# Antibody variants against an Immunity protein 63 domain

The surface covered by this antibody Fv comprises an exposed loop and neighbouring helices of the Immunity protein 63 domain-containing protein from Eubacteriales. All structures and outcomes are computed rather than measured, and may not reflect real binding.

Target: MNAKECMIEADKLLQKWSCYSIENRRYIEKIFNGSNRYDMMLNVDVMQKQAKIYVLERGVTIYEYRTERKEIVIYAVLRDIIGIISDTFIRDSYVDEKGYLHFTENVSNYRKKIADEAFSLMGEPYNEWNRQGIFYLGF

Starting design: VH: QVQLVQSGAEVKKPGASVKVSCKAFGYDFEYLSIHWVRQAPGQGLEWVGWILLEDGETNYAQKFQGRVTMTRDTSISTAYMELSRLRSDDTAVYYCARKRSNGFYINIWGQGTMVTVSS VL: DIQMTQSPSSVSASVGDRVTIACRASESSTFGFNWYQQRPGKAPQLLIYAGQLLASGVPSRFSGSGSGTDFTLTINSLQPEDFATYYCQQKKNNLYTFGGGTKLEIK

This is the structural model for those sequences.
């Protein structure tokens, strides 16, 4: 696998999801180019036969997983970007003019509905992994 | 605050071309896409296409393939829509519009540019 | 391309009435579904996005509902400023499609 191949496939899958816009392609680039340092954001380093998937907090690795499977790298990217986008628009509209939450559902439940729709469009194995609740690669 | 300001009204003859400009003001030009939506008099909204300002990538509605060209000049934060081989049924108000930076919905609109095609 | 069927094409109503506008898409995209209001001579304005979320500054008398391919916009207790044309719109596969519009007129 190589980084560019993973980025192209992730972008292709995300474009099936109506909440993903072409401007959001830069988020995929940031995952692979080392730009996601202080933000608790996903990073991926692709080497000859394996990839390192990791999260930094203030320059310190707090989670790390290594895999030879391209689909696992792509799934991690998909989950991260779906999360970023859904969080942005949920925050933008979640309060009414008085500062109260207008939405009657729990934010976590609404995020789950959004993710379920997105992954249903992206197909297998990603859809099944999302249904199983696989998070940060409990593989 | 982001604002979109369009060029003035145009009158054209059938067979001519028109180029409408849309200048963007505000902080949010990185990765900005500009959409074009038209509205014939007394009719509904019709999406024409979008252009990504960063690299000039475009996407056009099938109806306009081959007649529309969208370009941009990032040095002056301006997008353009050119429509060629004009017909009388191209008479419409042409809006430029954009999305919120991470959004998927159009929420910022220019004032519109009336293009009249008549003999 | 996605086909959008919006009904009714026009409706006459009085201040205080409840109005429901329907929209059906040929393809499913719940969170890619939006509603716009356009007053005469003005650019459209976003009203509801992602199927049901109110845009900033939109009064709570407006609501959106539905999922998949079938969506409704409801206006409770119409006000004089609500007499306008309403459009549904769907984004899917980087394509944007508007419904035919519903003109809401004072009775």
């Amino acid at each position: 696998m190589n980084a560019k191949e993973c980025m192209i496939e992730a972008d292709k899958l995300l474009q099936k999801w109506s909440c993903y816009s072409i401007e959001n392609r830069r988020y995929i680039e940031k995952i692979f180019n080392g730009s996601n340092r202080y933000d608790m954001m996903l990073n991926v380093d692709v080497m000859q036969k394996q990839a390192k998937i990791y999260v930094l907090e203030r320059g310190v690795t707090i989670y790390e997983y290594r895999t030879e499977r391209k689909e696992i790298v792509i799934y991690a990217v998909l989950r991260d970007i779906i999360g970023i986008i859904s969080d942005t628009f949920i925050r933008d509209s979640y309060v009414d003019e008085k500062g109260y939450l207008h939405f009657t559902e729990n934010v976590s439940n609404y995020r789950k509905k959004i993710a379920d729709e997105a992954f249903s469009l992206m197909g297998e194995p990603y859809n099944e992994w999302n249904r199983q609740g696989i998070f940060y690669l409990g593989f | 605050q982001v604002q979109l300001v369009q060029s003035g009204a145009e009158v054209k003859k059938p067979g001519a071309s028109v180029k409408v400009s849309c200048k963007a003001f505000g902080y949010d030009f990185e990765y900005l896409s500009i959409h074009w939506v038209r509205q014939a008099p007394g009719q509904g909204l019709e999406w024409v296409g979008w252009i990504l300002l960063e690299d000039g990538e475009t996407n056009y509605a099938q109806k306009f393939q081959g007649r529309v060209t969208m370009t941009r000049d990032t040095s002056i934060s301006t997008a353009y829509m050119e429509l060629s081989r004009l017909r009388s049924d191209d008479t419409a108000v042409y809006y430029c519009a954009r999305k919120r930076s991470n959004g998927f919905y159009i929420n910022i609109w220019g004032q519109g540019t009336m293009v009249t095609v008549s003999s | 391309d996605i086909q959008m069927t919006q009904s009714p094409s026009s409706v006459s109503a009085s201040v205080g009435d409840r109005v429901t506008i329907a929209c059906r898409a040929s393809e499913s995209s719940t969170f890619g579904f939006n509603w716009y209001q356009q007053r005469p001579g003005k650019a459209p304005q976003l009203l509801i996005y992602a199927g049901q979320l109110l845009a900033s500054g939109v009064p709570s008398r407006f609501s959106g509902s539905g999922s998949g391919t079938d969506f409704t916009l409801t206006i409770n207790s119409l006000q004089p400023e609500d007499f306008a044309t309403y459009y549904c719109q769907q984004k899917k596969n980087n394509l944007y499609t508007f419904g035919g519009g519903t003109k809401l007129e004072i009775k």

Binder residues are labelled HC (heavy chain) or LC (light chain), and unlabelled residues belong to the target. Numbering is sequential along each chain. Each variant is made from the best design so far, called the parent.

## Heavy-chain loops and CDR-L3

Variant 1 has alanine in place of HC Leu52, which rests against Ile22 from CDR-H2, and histidine in place of HC Phe104, which meets Cys19 and Phe89 from CDR-H3. Relative to the parent, it is predicted to bind worse and is set aside. No reliable binding arrangement emerges. Reduced hydrophobic contact is a plausible cause, though the mutations cannot be judged separately.

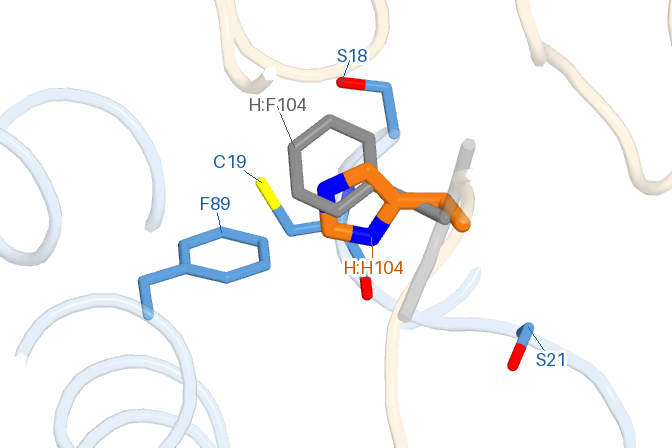
Histidine (orange) in place of HC Phe104 (gray), with target Cys19 and Phe89 in blue. These views use one predicted model apiece and draw its polar contacts as dashes; a bond that most other predictions lack is treated as absent in the text.

Variant 2 has phenylalanine in place of HC Tyr105, a CDR-H3 residue that grazes Asp92. The result is a better predicted binder, which becomes the parent. The new ring makes no lasting target contact, but HC Phe104 trades Cys19 for Ile85, and LC Lys91 gains a hydrogen bond to Ser21. Removing the hydroxyl may therefore help indirectly.

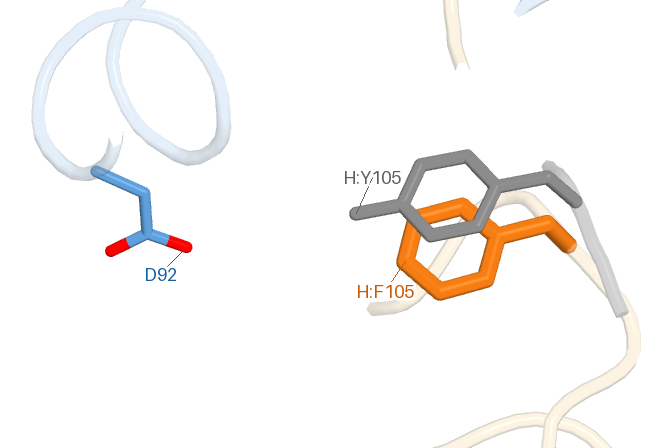
Phenylalanine in place of HC Tyr105, with target Asp92.

Variant 3 has aspartate in place of LC Asn94, a CDR-L3 residue in light contact with Gln15 and Tyr20 through Ile22. Binding is expected to be stronger than the parent's, and the mutation is carried forward. The aspartate lies against Ser21 and Ile22 and hydrogen-bonds to the Ile22 backbone, despite the like charge of nearby Glu23. The binder shifts, giving up some backbone hydrogen bonds, while HC Asp55 and HC Glu57 form salt bridges with Arg26 and HC Tyr31 bonds to Lys30. This repositioning may account for the gain.

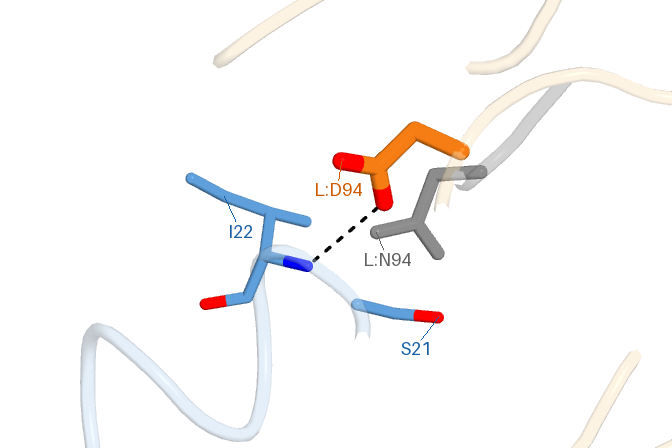
Aspartate in place of LC Asn94, with target Ser21 and Ile22 and the old binder superposed on the new pose.

## CDR-L1 and the neighbouring loops

Variant 4 has methionine in place of HC Phe105, which now contacts Asp92, and proline in place of LC Phe31, which meets Cys19, Phe89, Ile114 and Glu117 from CDR-L1. Versus the parent, it is modelled as an equally good binder and is not retained. Proline keeps only Cys19 and Phe89, and methionine scarcely reaches Asp92. A new salt bridge between HC Arg100 and Asp92 may offset the losses.

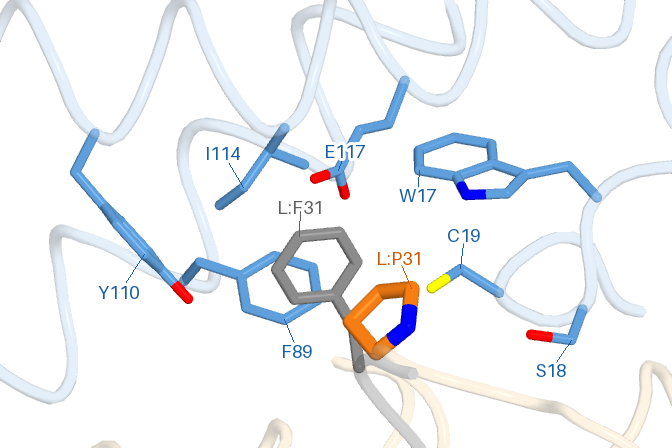
Proline in place of LC Phe31, with target Cys19, Phe89, Ile114 and Glu117.

Variant 5 has valine in place of LC Ser29, which hydrogen-bonds to Ser18 from CDR-L1. This seems to hurt predicted binding greatly, and the parent stands. Valine holds no stable contact, and LC Asn93 loses its bond to the Gln15 backbone. A branched, nonpolar side chain probably fits this polar site poorly.

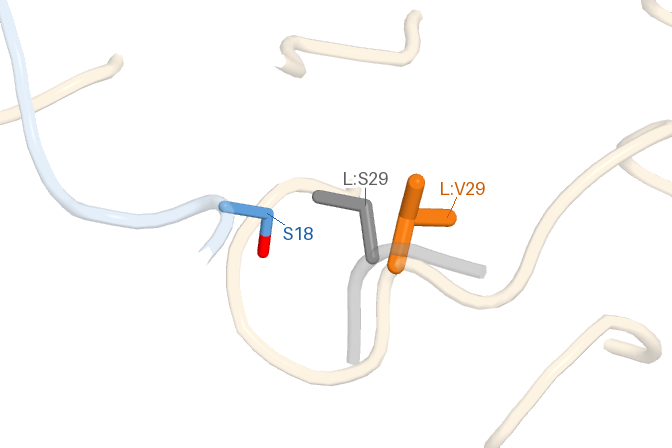
Valine in place of LC Ser29, with target Ser18.

## CDR-L3 and the surrounding rim

Variant 6 has alanine in place of HC Asn102, which brushes Glu23, Asn24 and Thr88 from CDR-H3, and glycine in place of LC Asp94, which contacts Ser21 and Ile22. Relative to the parent, it is predicted to bind far worse and is discarded. Its placement on the target is uncertain. Lost polar groups or a more flexible CDR-L3 could be responsible.

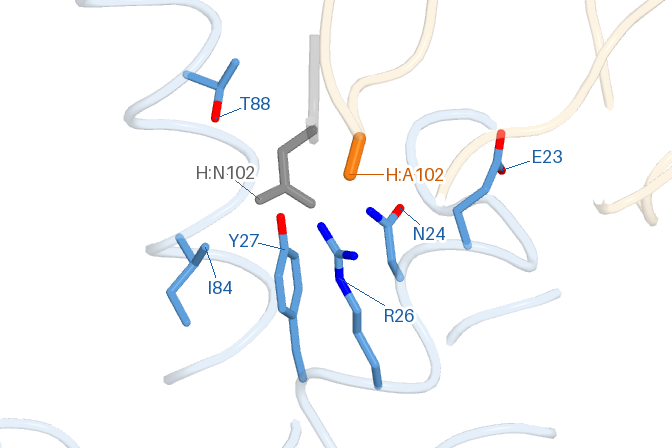
Alanine in place of HC Asn102, with target Glu23, Asn24 and Thr88.

Variant 7 has arginine in place of HC Leu52, now against Arg26, and phenylalanine in place of LC Lys91, which bonds to the Cys19 backbone from CDR-L3. The pair gives a far poorer predicted binder and is dropped. No dependable complex is obtained. Arginine might repel Arg26, or the aromatic ring might crowd the target loop.

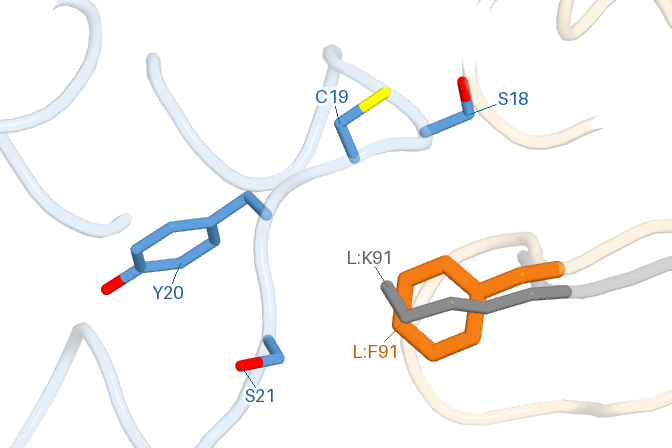
Phenylalanine in place of LC Lys91, with target Ser18 through Ser21.

Variant 8 has serine in place of LC Asn93. This CDR-L3 asparagine hydrogen-bonds to the backbone of Gln15, Trp17 and Tyr20, and lies against Ser18, with which it shares a main-chain bond. Binding is expected to be weaker than the parent's, so asparagine stays. Serine keeps only the Gln15 and Ser18 bonds, probably because it is too short to span the loop as the amide does.

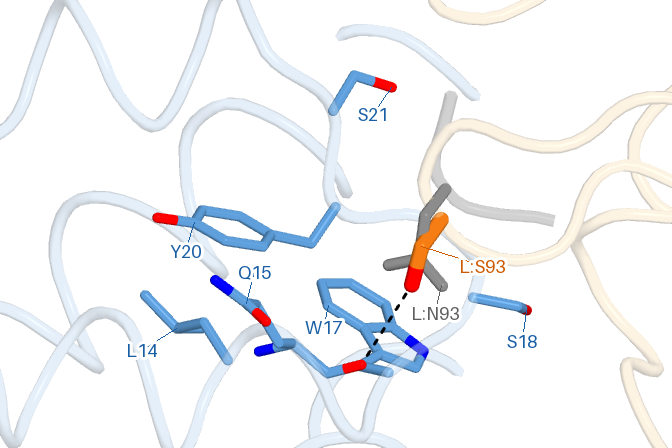
Serine in place of LC Asn93, with target Gln15, Trp17, Ser18 and Tyr20.

Variant 9 has isoleucine in place of HC Ser33, which skims Glu23 from CDR-H1, and asparagine in place of LC Asp94, against Ser21 and Ile22. Versus the parent, it is modelled as the weaker binder and is not kept. Isoleucine presses against Glu23, while asparagine retains the Ser21 contact and Ile22 backbone bond but loses the packing with Ile22. Variant 3 suggests that removing the aspartate contributes.

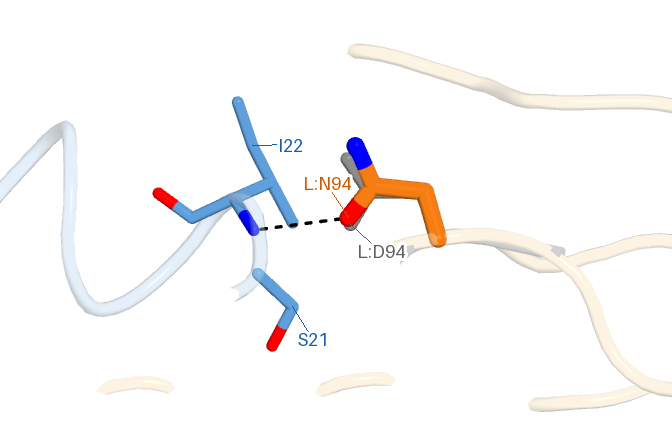
Asparagine in place of LC Asp94, with target Ser21 and Ile22.

Variant 10 has arginine in place of LC Gln52, which grazes Tyr110 and Lys113 from CDR-L2, and again asparagine in place of LC Asp94, against Ser21 and Ile22. The combination seems to hurt predicted binding and is set aside. Arginine only brushes Tyr110, and asparagine bonds to Gln15 and the Ile22 backbone. The Arg26 and Lys30 interactions gained in variant 3 disappear, again suggesting a role for the aspartate.

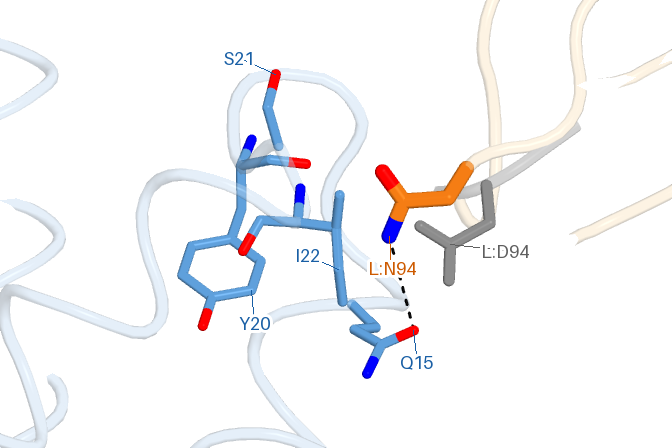
Asparagine in place of LC Asp94, with target Gln15 and Ile22 and the old binder superposed on the new pose.

Variant 11 has lysine in place of LC Ser56, a CDR-L2 residue without persistent target contact. Relative to the parent, it is predicted to bind about the same, and serine stays. Lysine also fails to engage the target, which probably explains the indifference.

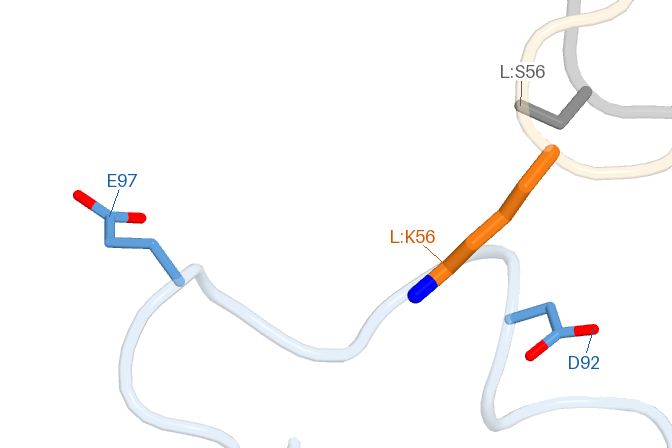
Lysine in place of LC Ser56, with target Asp92 and Glu97.

## Around target Cys19 and the adjoining helix

Variant 12 has glutamine in place of LC Lys91, the hydrogen-bond partner of the Cys19 backbone. It is computed to be on par with the parent, which is retained. Glutamine makes only glancing contact with Ser18, Cys19 and Ser21, so the lysine's charge and bond appear dispensable.

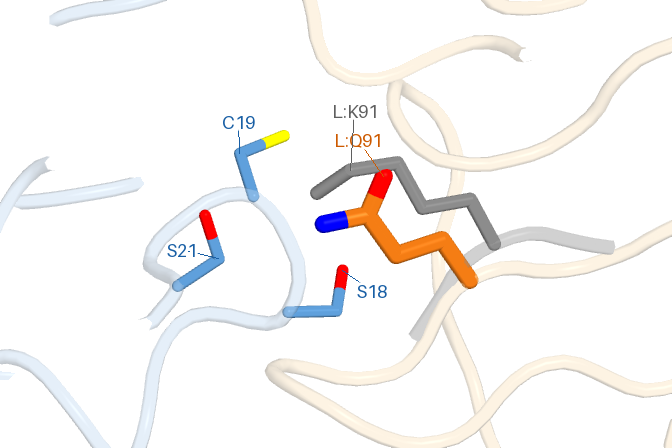
Glutamine in place of LC Lys91, with target Ser18, Cys19 and Ser21.

Variant 13 has glutamate in place of HC Asp55, which pairs with Arg26 from CDR-H2, and tyrosine in place of HC Phe104, which meets Cys19, Ile85 and Phe89. Binding is expected to roughly match the parent's, and neither mutation is adopted. Glutamate preserves the salt bridge. Tyrosine keeps the ring's contacts, reaches Thr88, and bonds to Ser21, Asn24 and the Cys19 backbone. The cost of burying a hydroxyl, or losses elsewhere, may cancel these additions.

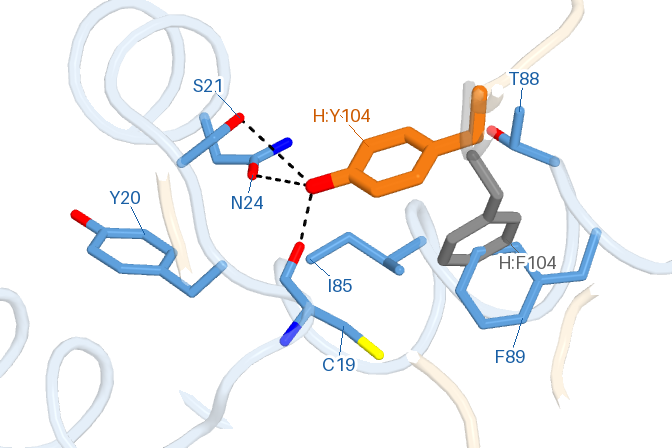
Tyrosine in place of HC Phe104, with target Cys19, Ser21, Asn24, Ile85 and Phe89.

Variant 14 has leucine in place of LC Asn93, which bonds to the backbone of Gln15, Trp17, Ser18 and Tyr20. Versus the parent, it is predicted to be the weaker binder and is discarded. Leucine lies against Gln15 and Tyr20, but of the hydrogen bonds only the main-chain link to Ser18 survives. With variant 8, this suggests that the site needs both reach and polarity.

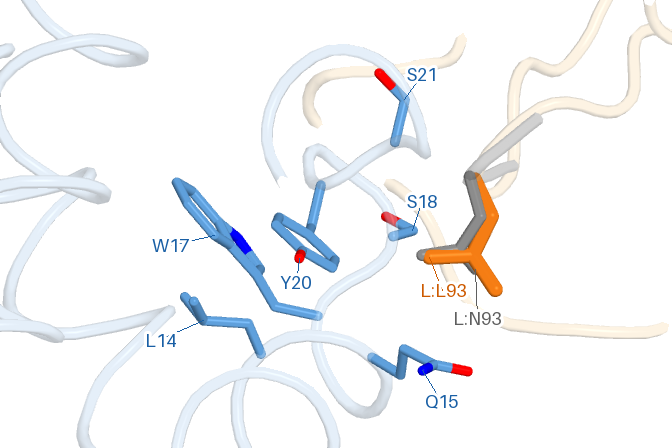
Leucine in place of LC Asn93, with target Gln15, Trp17, Ser18 and Tyr20.

Variant 15 has isoleucine in place of HC Ser33, which skims Glu23, and threonine in place of LC Gly32, a CDR-L1 residue with no lasting contact. The pair seems to help predicted binding greatly and is kept. Threonine settles against Cys19, while isoleucine only grazes Ile22 and Glu23. LC Ser28 takes over the Ser18 bond as LC Ser29 switches to Glu117. HC Glu57 gains contact with Ile22, and LC Phe31 leaves Phe89. Filling space beside Cys19 may reseat CDR-L1, but neither mutation is tested alone.

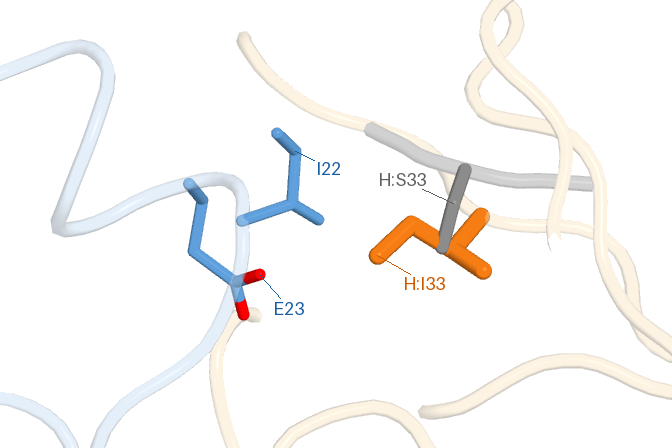
Isoleucine in place of HC Ser33, with target Ile22 and Glu23.

## The whole interface

Variant 15 is the best design overall, with a confidently modelled interface and far better predicted binding than the start. It carries HC Ile33, HC Phe105, LC Thr32 and LC Asp94.

Final design: VH: QVQLVQSGAEVKKPGASVKVSCKAFGYDFEYLIIHWVRQAPGQGLEWVGWILLEDGETNYAQKFQGRVTMTRDTSISTAYMELSRLRSDDTAVYYCARKRSNGFFINIWGQGTMVTVSS VL: DIQMTQSPSSVSASVGDRVTIACRASESSTFTFNWYQQRPGKAPQLLIYAGQLLASGVPSRFSGSGSGTDFTLTINSLQPEDFATYYCQQKKNDLYTFGGGTKLEIK

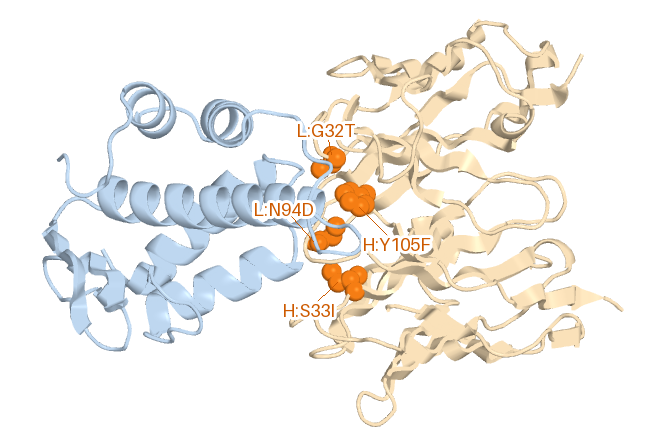
The final complex, with the target pale blue, the binder pale orange and side chains that differ from the start as orange spheres.

The predictions favor polar partners along the target's Gln15 to Ile22 stretch: asparagine at LC 93 for the exposed backbone, serine at LC 29, and aspartate at LC 94, which pairs with Arg25 in the final model. The hydrophobic patch of Cys19, Ile85 and Phe89 suits phenylalanine or tyrosine at HC 104. Charges are complementary nearby, with acidic HC 55 and HC 57 facing Arg26, and HC Lys99 facing Glu23. Phenylalanine is favored over tyrosine at HC 105, and HC Ile33 and LC Thr32 are favored as a pair.

The predictions argue against valine at LC 29, serine or leucine at LC 93, and giving up the aspartate at LC 94. Replacing HC Leu52 or HC Asn102, or introducing histidine at HC 104 or phenylalanine at LC 91, also warrants caution, although each is seen only alongside another mutation.